User: How does this antibody Fv sit on its target, a GIY-YIG nuclease family protein from Rhodanobacteraceae?

Target: MDRARRKALIQAYKLAFPPMGIYAIRNLRSGRVLIEQSANTTGALNRQRTQLRLGLHRIRDLQRDWRELGEDAFAFEVLQAQEPRAEPTFDYTAEREALLQSWRERIPPGSKDSYL

Starting design: VH: EVQLVESGPALVKPTQTLTLTCSFSGFSLSTSGVYVSWIRQPPGKALEWLALISVGSSSDYITYSSSLKTRLTISKDTSKSQVVLTMTNMDPVDTATYYCARGRGGVVVLNYALDLWGRGTLVTVSS VL: QPVLTQPPSASGTPGQRVTISCSGSSSDIGPDSVSWYQQVPGTAPKLLIYGATKRPSGVPDRFSGSKSATSASLAISGLQSEDEADYYCAAGDVLSPRRTVFGGGTKLTVL

Advisor: All structures and binding effects here are computed, not measured. Numbering runs sequentially along each chain.

Heavy CDR3 residues 107 to 110 lie along the target strand from Glu77 to Ala81, making backbone hydrogen bonds to its Val78 and Leu79. Heavy CDR2 reaches target Leu28 and Asp72, and light CDR3 meets target Arg26, Ile107 and Asp113. Light Arg98 and Lys54 form salt bridges with target Glu77 and Glu83 respectively, while light Asp32 hydrogen-bonds to target Gln80.

User: The first trial puts tyrosine in place of light Leu95, which rests against target Ile107 and Asp113 and bonds through its backbone to target Arg26. Does it hold on more tightly?

Advisor: Seemingly not; its predicted grip loosens sharply. No reliable pose emerges, so crowding by the ring is only a guess.

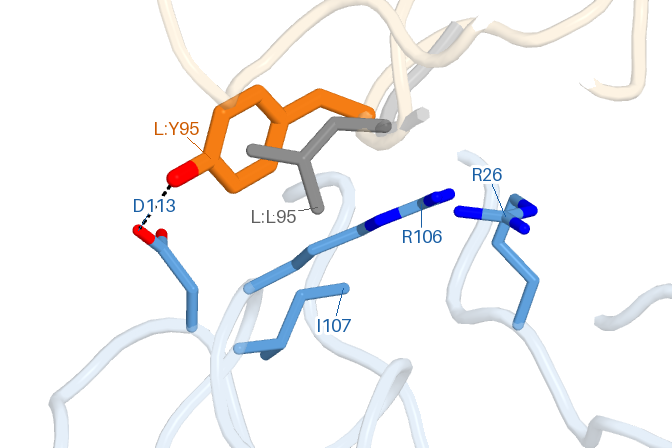
Tyrosine in place of light Leu95 near target Arg26, Ile107 and Asp113, with the old side chain gray, the new one orange and target residues blue. Each close-up shows one of several predicted models, with close polar atoms joined by dashes; the text follows the consensus of the predictions, so the two can differ.

User: Heavy Leu110 touches target Leu79, Gln80 and Trp103, and light Arg98 pairs with target Glu77. What do tyrosine and lysine in their respective places do to affinity?

Advisor: They greatly lower predicted affinity and leave the pose uncertain. Lysine keeps the charge, which casts suspicion on the bulky tyrosine, but neither swap is isolated.

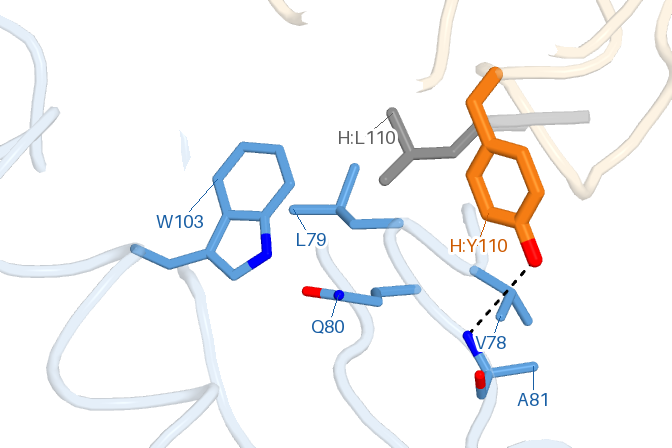
Tyrosine in place of heavy Leu110, with target Leu79, Gln80 and Trp103.

User: Does asparagine in place of light Leu95, beside target Ile107 and Asp113, make a better binder?

Advisor: No, a far poorer one is predicted, with no dependable pose. A polar amide probably cannot replace leucine's hydrophobic packing.

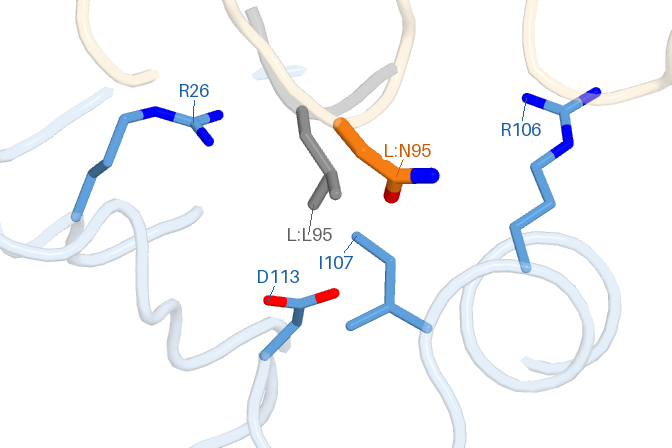
Asparagine in place of light Leu95, overlaid on the earlier pose with target Arg26, Ile107 and Asp113.

User: I'm tempted to skip arginine in place of heavy Val107, which contacts target Val78. Would I miss a better binder?

Advisor: Yes, keep it; it is predicted to bind better and becomes the current lead. Arginine lies against target Pro19 instead, suggesting that its length lets it reach that loop.

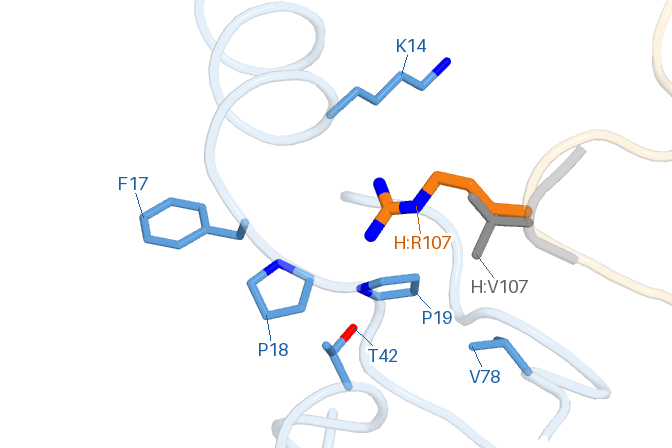
Arginine in place of heavy Val107, with target Phe17, Pro19 and Val78.

User: On this new lead, does tyrosine in place of light Leu95 tighten the hold? The leucine still meets target Arg26, Ile107 and Asp113.

Advisor: Seemingly not; the modelled hold loosens. Of those target contacts, tyrosine retains only Asp113. The ring apparently cannot settle where leucine does.

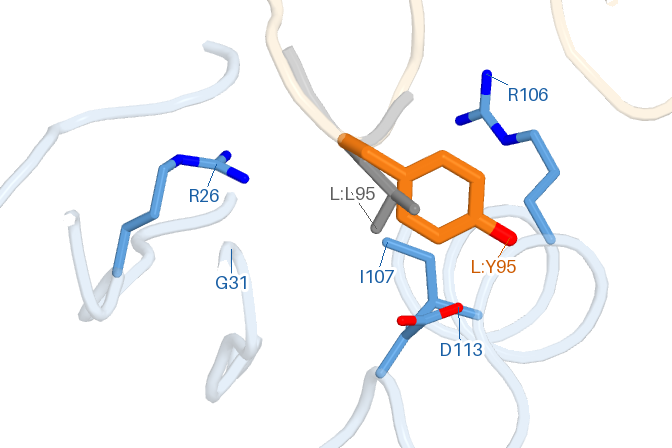
Tyrosine in place of light Leu95, with target Arg26, Ile107 and Asp113.

User: Heavy Val108 covers target Gln80 and Ala81, and heavy Leu110 reaches target Leu79 and Trp103. Tell me what threonine and serine in their respective places do to affinity.

Advisor: Computed affinity falls steeply, and the binder has no clear placement. Lost hydrophobic packing is plausible, though the blame cannot be divided.

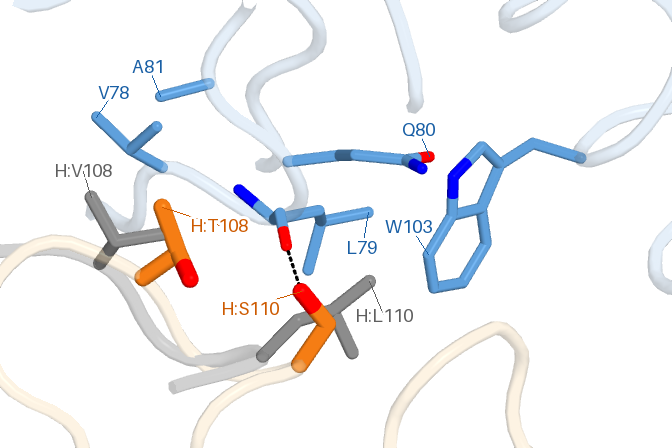
Threonine and serine in place of heavy Val108 and Leu110, with target Val78 to Ala81 and Trp103.

User: Take glycine in place of heavy Ser59, now just grazing target Asp72, plus tyrosine in place of heavy Val108, against target Gln80 and Ala81. Does that beat the current lead?

Advisor: No, predicted binding is much poorer, without a trustworthy pose. Tyrosine might crowd the strand, or glycine might loosen its own loop.

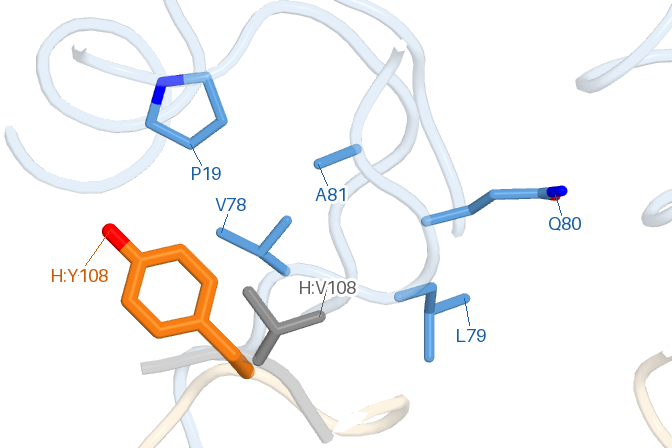
Tyrosine in place of heavy Val108, with target Pro19 and Val78 to Ala81.

User: Would I lose a better binder by dropping methionine in place of light Leu95, the residue on target Ile107 and Asp113?

Advisor: No, it is expected to bind about the same, so leucine stays. Methionine preserves both contacts and the backbone bond to target Arg26. A flexible hydrophobic chain of similar size seems to fit where tyrosine and asparagine do not.

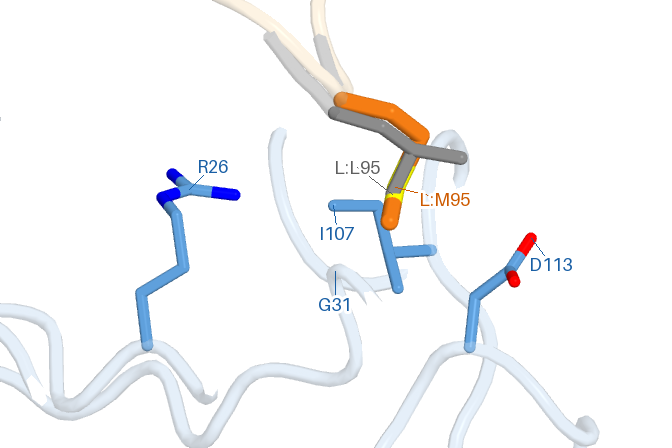
Methionine in place of light Leu95, with target Arg26, Ile107 and Asp113.

User: Heavy Ser59 brushes target Asp72, while heavy Val109 sits against target Glu77 and Leu79. With asparagine and lysine in their respective places, is the grip tighter?

Advisor: Seemingly not; it is far looser in the prediction, and the pose is unresolved. Lysine may suit that packing poorly despite the nearby acid, but it is not tested alone.

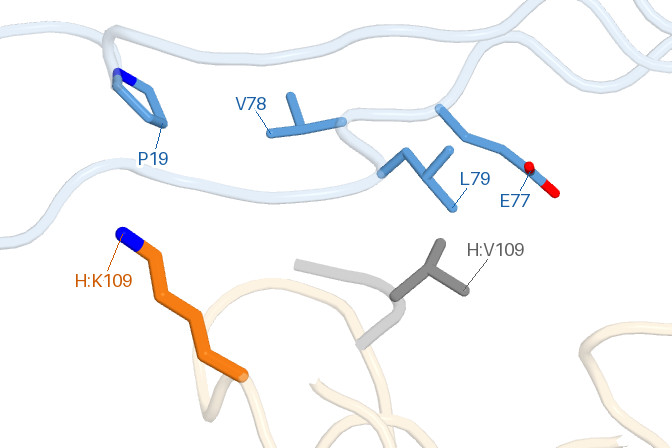
Lysine in place of heavy Val109, overlaid on the earlier pose with target Glu77 to Leu79.

User: What happens to affinity with alanine in place of heavy Ser59, near target Asp72, and lysine in place of heavy Tyr61, which leans on target Leu28?

Advisor: Predicted affinity drops. Both new residues keep the old partners, so the contacts do not explain it. A ring may cover target Leu28 better, though alanine could also contribute.

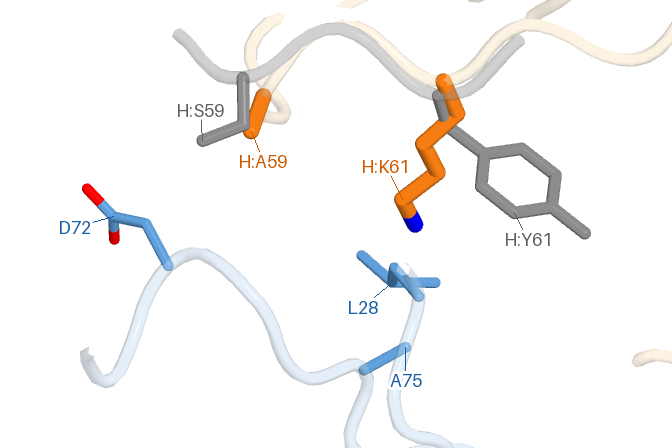
Lysine and alanine in place of heavy Tyr61 and Ser59, with target Leu28 and Asp72.

User: Light Gly30 only skims target Arg106. Is the version with isoleucine in its place a better binder?

Advisor: Yes, it is predicted to be better and becomes the current lead. Isoleucine nestles against target Trp103, probably adding hydrophobic contact with that helix where glycine has no side chain to offer.

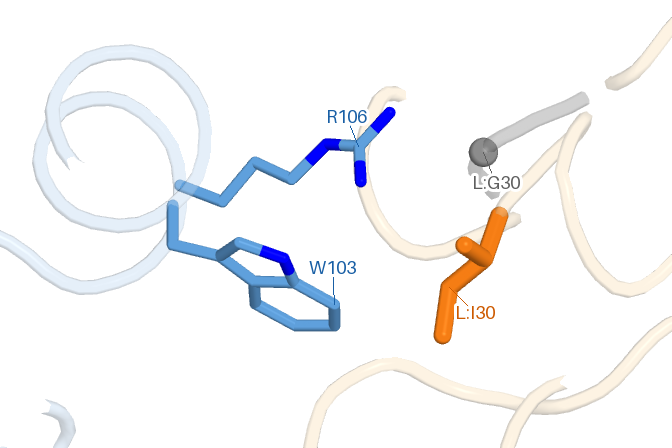
Isoleucine in place of light Gly30, with target Trp103 and Arg106.

User: I might drop isoleucine in place of heavy Val109, which touches target Glu77 and Leu79. Would I miss an improvement?

Advisor: No, drop it; modelled binding declines. Both contacts and the backbone bond to target Val78 survive, leaving no visible cause. The space may be too snug for an extra carbon.

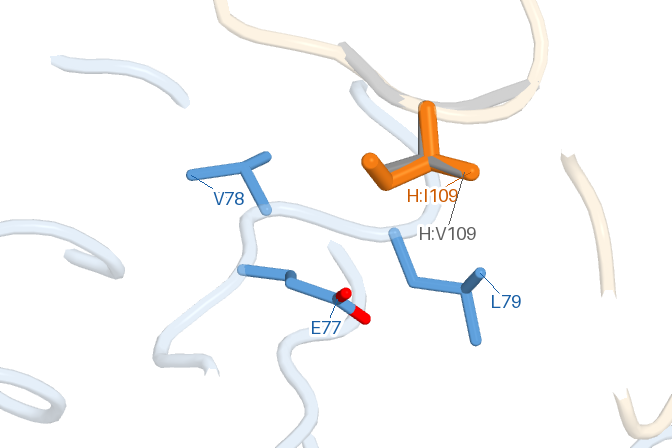
Isoleucine in place of heavy Val109, with target Glu77 to Leu79.

User: Does asparagine in place of heavy Val108, now against target Gln80 and Ala81, hold on more tightly?

Advisor: Seemingly not; the computed grip weakens greatly. Asparagine only brushes the target strand, and heavy Leu110 loses its backbone bond to target Leu79. Valine favors an extended backbone, so it likely helps align its neighbor too.

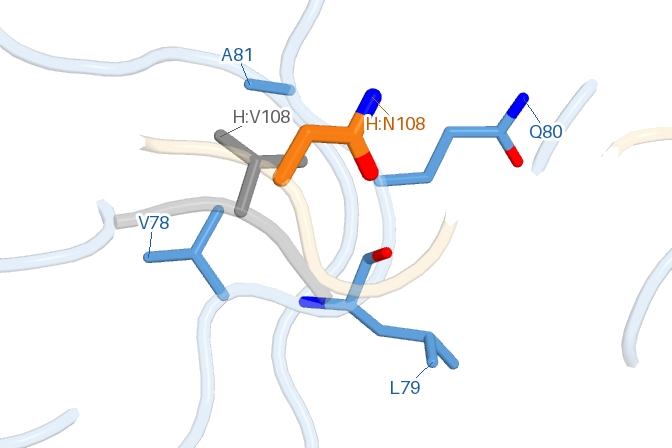
Asparagine in place of heavy Val108, with target Val78 to Ala81.

User: Heavy Tyr61 rests on target Leu28, and light Pro31 scarcely reaches target Arg106. What do histidine and isoleucine in their respective places do to affinity?

Advisor: They raise predicted affinity, and both join the current lead. Histidine keeps a ring on target Leu28, while isoleucine makes no consistent target contact. The smaller ring may fit better, or removing proline may relax light CDR1; neither swap can take sole credit.

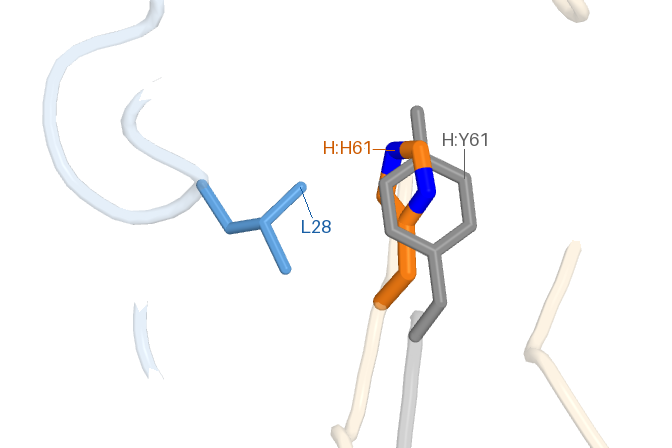
Histidine in place of heavy Tyr61, with target Leu28.

User: Heavy Ser59 now hydrogen-bonds to the backbone of target Asp72. Is asparagine in its place better?

Advisor: No, they are predicted to be on par, so serine stays. Asparagine presses against target Asp72 instead, perhaps offsetting the lost bond.

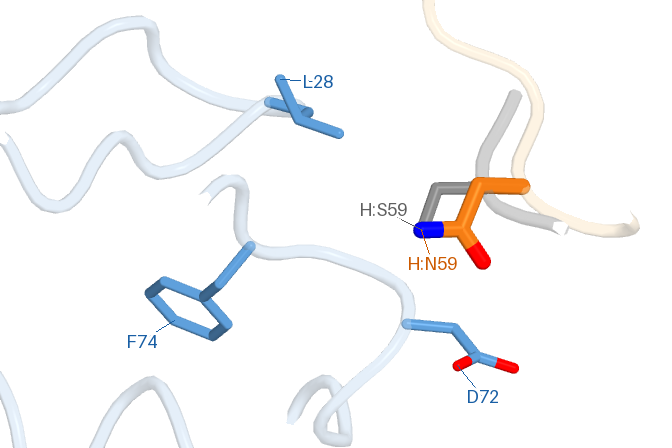
Asparagine in place of heavy Ser59, with target Leu28, Asp72 and Phe74.

User: Heavy Arg107 lies on target Pro19, and light Leu95 on target Ile107 and Asp113. Would skipping the trial with lysine and valine in their respective places cost me a better binder?

Advisor: No, skip it; expected binding declines. Lysine shifts to target Phe17. Valine keeps target Arg26 and Asp113 but trades target Ile107 for Gly31. Either shorter side chain may give up useful packing.

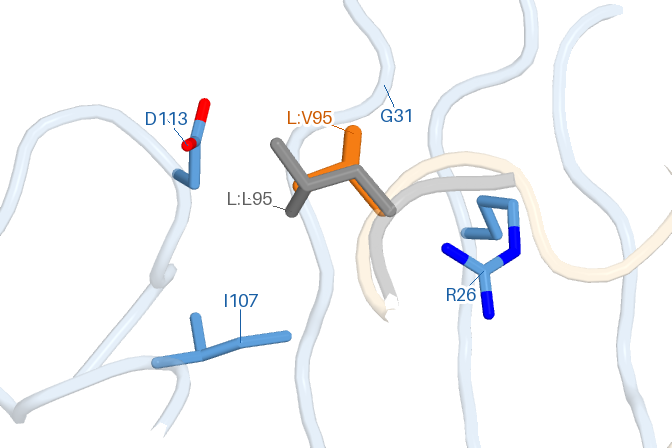
Valine in place of light Leu95, with target Arg26, Gly31, Ile107 and Asp113.

User: Does histidine in place of heavy Val109, against target Glu77 and Leu79, tighten the grip?

Advisor: Seemingly not; predicted binding is far weaker, with no settled pose. Together with the isoleucine result, this suggests little room for anything larger than valine.

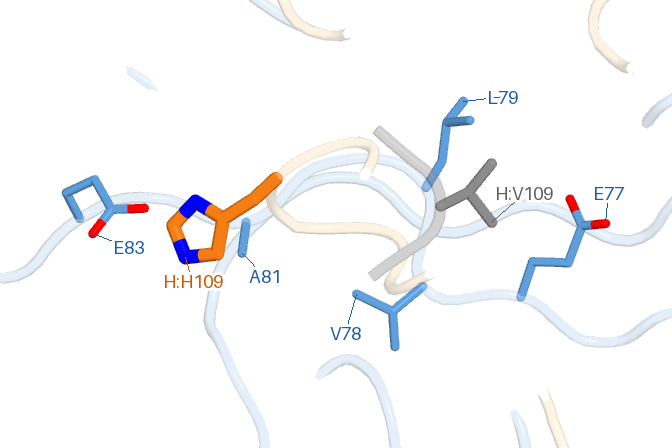
Histidine in place of heavy Val109, overlaid on the earlier pose with target Glu77 to Leu79.

User: Which design comes out best overall?

Advisor: The one carrying heavy His61 and Arg107 with light Ile30 and Ile31. It is predicted to bind far better than the start, and its interface is modelled with confidence.

Final design: VH: EVQLVESGPALVKPTQTLTLTCSFSGFSLSTSGVYVSWIRQPPGKALEWLALISVGSSSDHITYSSSLKTRLTISKDTSKSQVVLTMTNMDPVDTATYYCARGRGGRVVLNYALDLWGRGTLVTVSS VL: QPVLTQPPSASGTPGQRVTISCSGSSSDIIIDSVSWYQQVPGTAPKLLIYGATKRPSGVPDRFSGSKSATSASLAISGLQSEDEADYYCAAGDVLSPRRTVFGGGTKLTVL

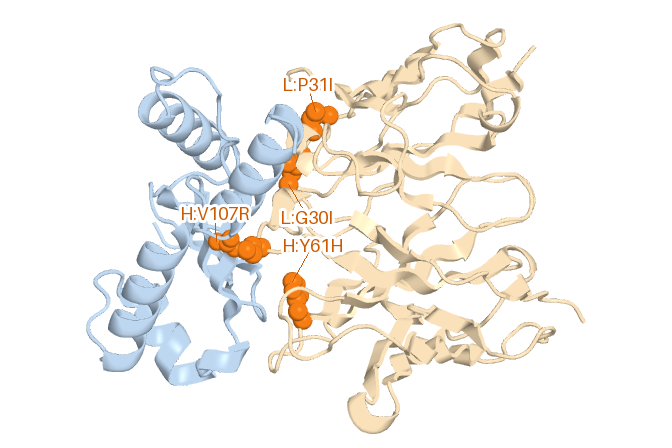
The final complex, with the target pale blue, the binder pale orange and side chains that differ from the start as orange spheres.

User: What does this target want from a binder?

Advisor: The predictions favor heavy Val108, Val109 and Leu110 as an aliphatic core, paired backbone to backbone with the target strand. Around it, they favor a long arginine at heavy 107 reaching target Pro19, isoleucine at light 30 on target Trp103, leucine or methionine at light 95 on target Ile107, and possibly a ring at heavy 61 on target Leu28. Heavy 59 accepts serine or asparagine.

The final model also has light Val94 against target Trp103, Arg106 and Ile107, and retains the polar links to target Glu77, Gln80 and Glu83, though none of these is tested alone.

The predictions argue against enlarging heavy Val109, putting asparagine at heavy 108, or putting tyrosine or asparagine at light 95. Paired swaps also suggest avoiding aromatic or small polar side chains at heavy 108 and 110.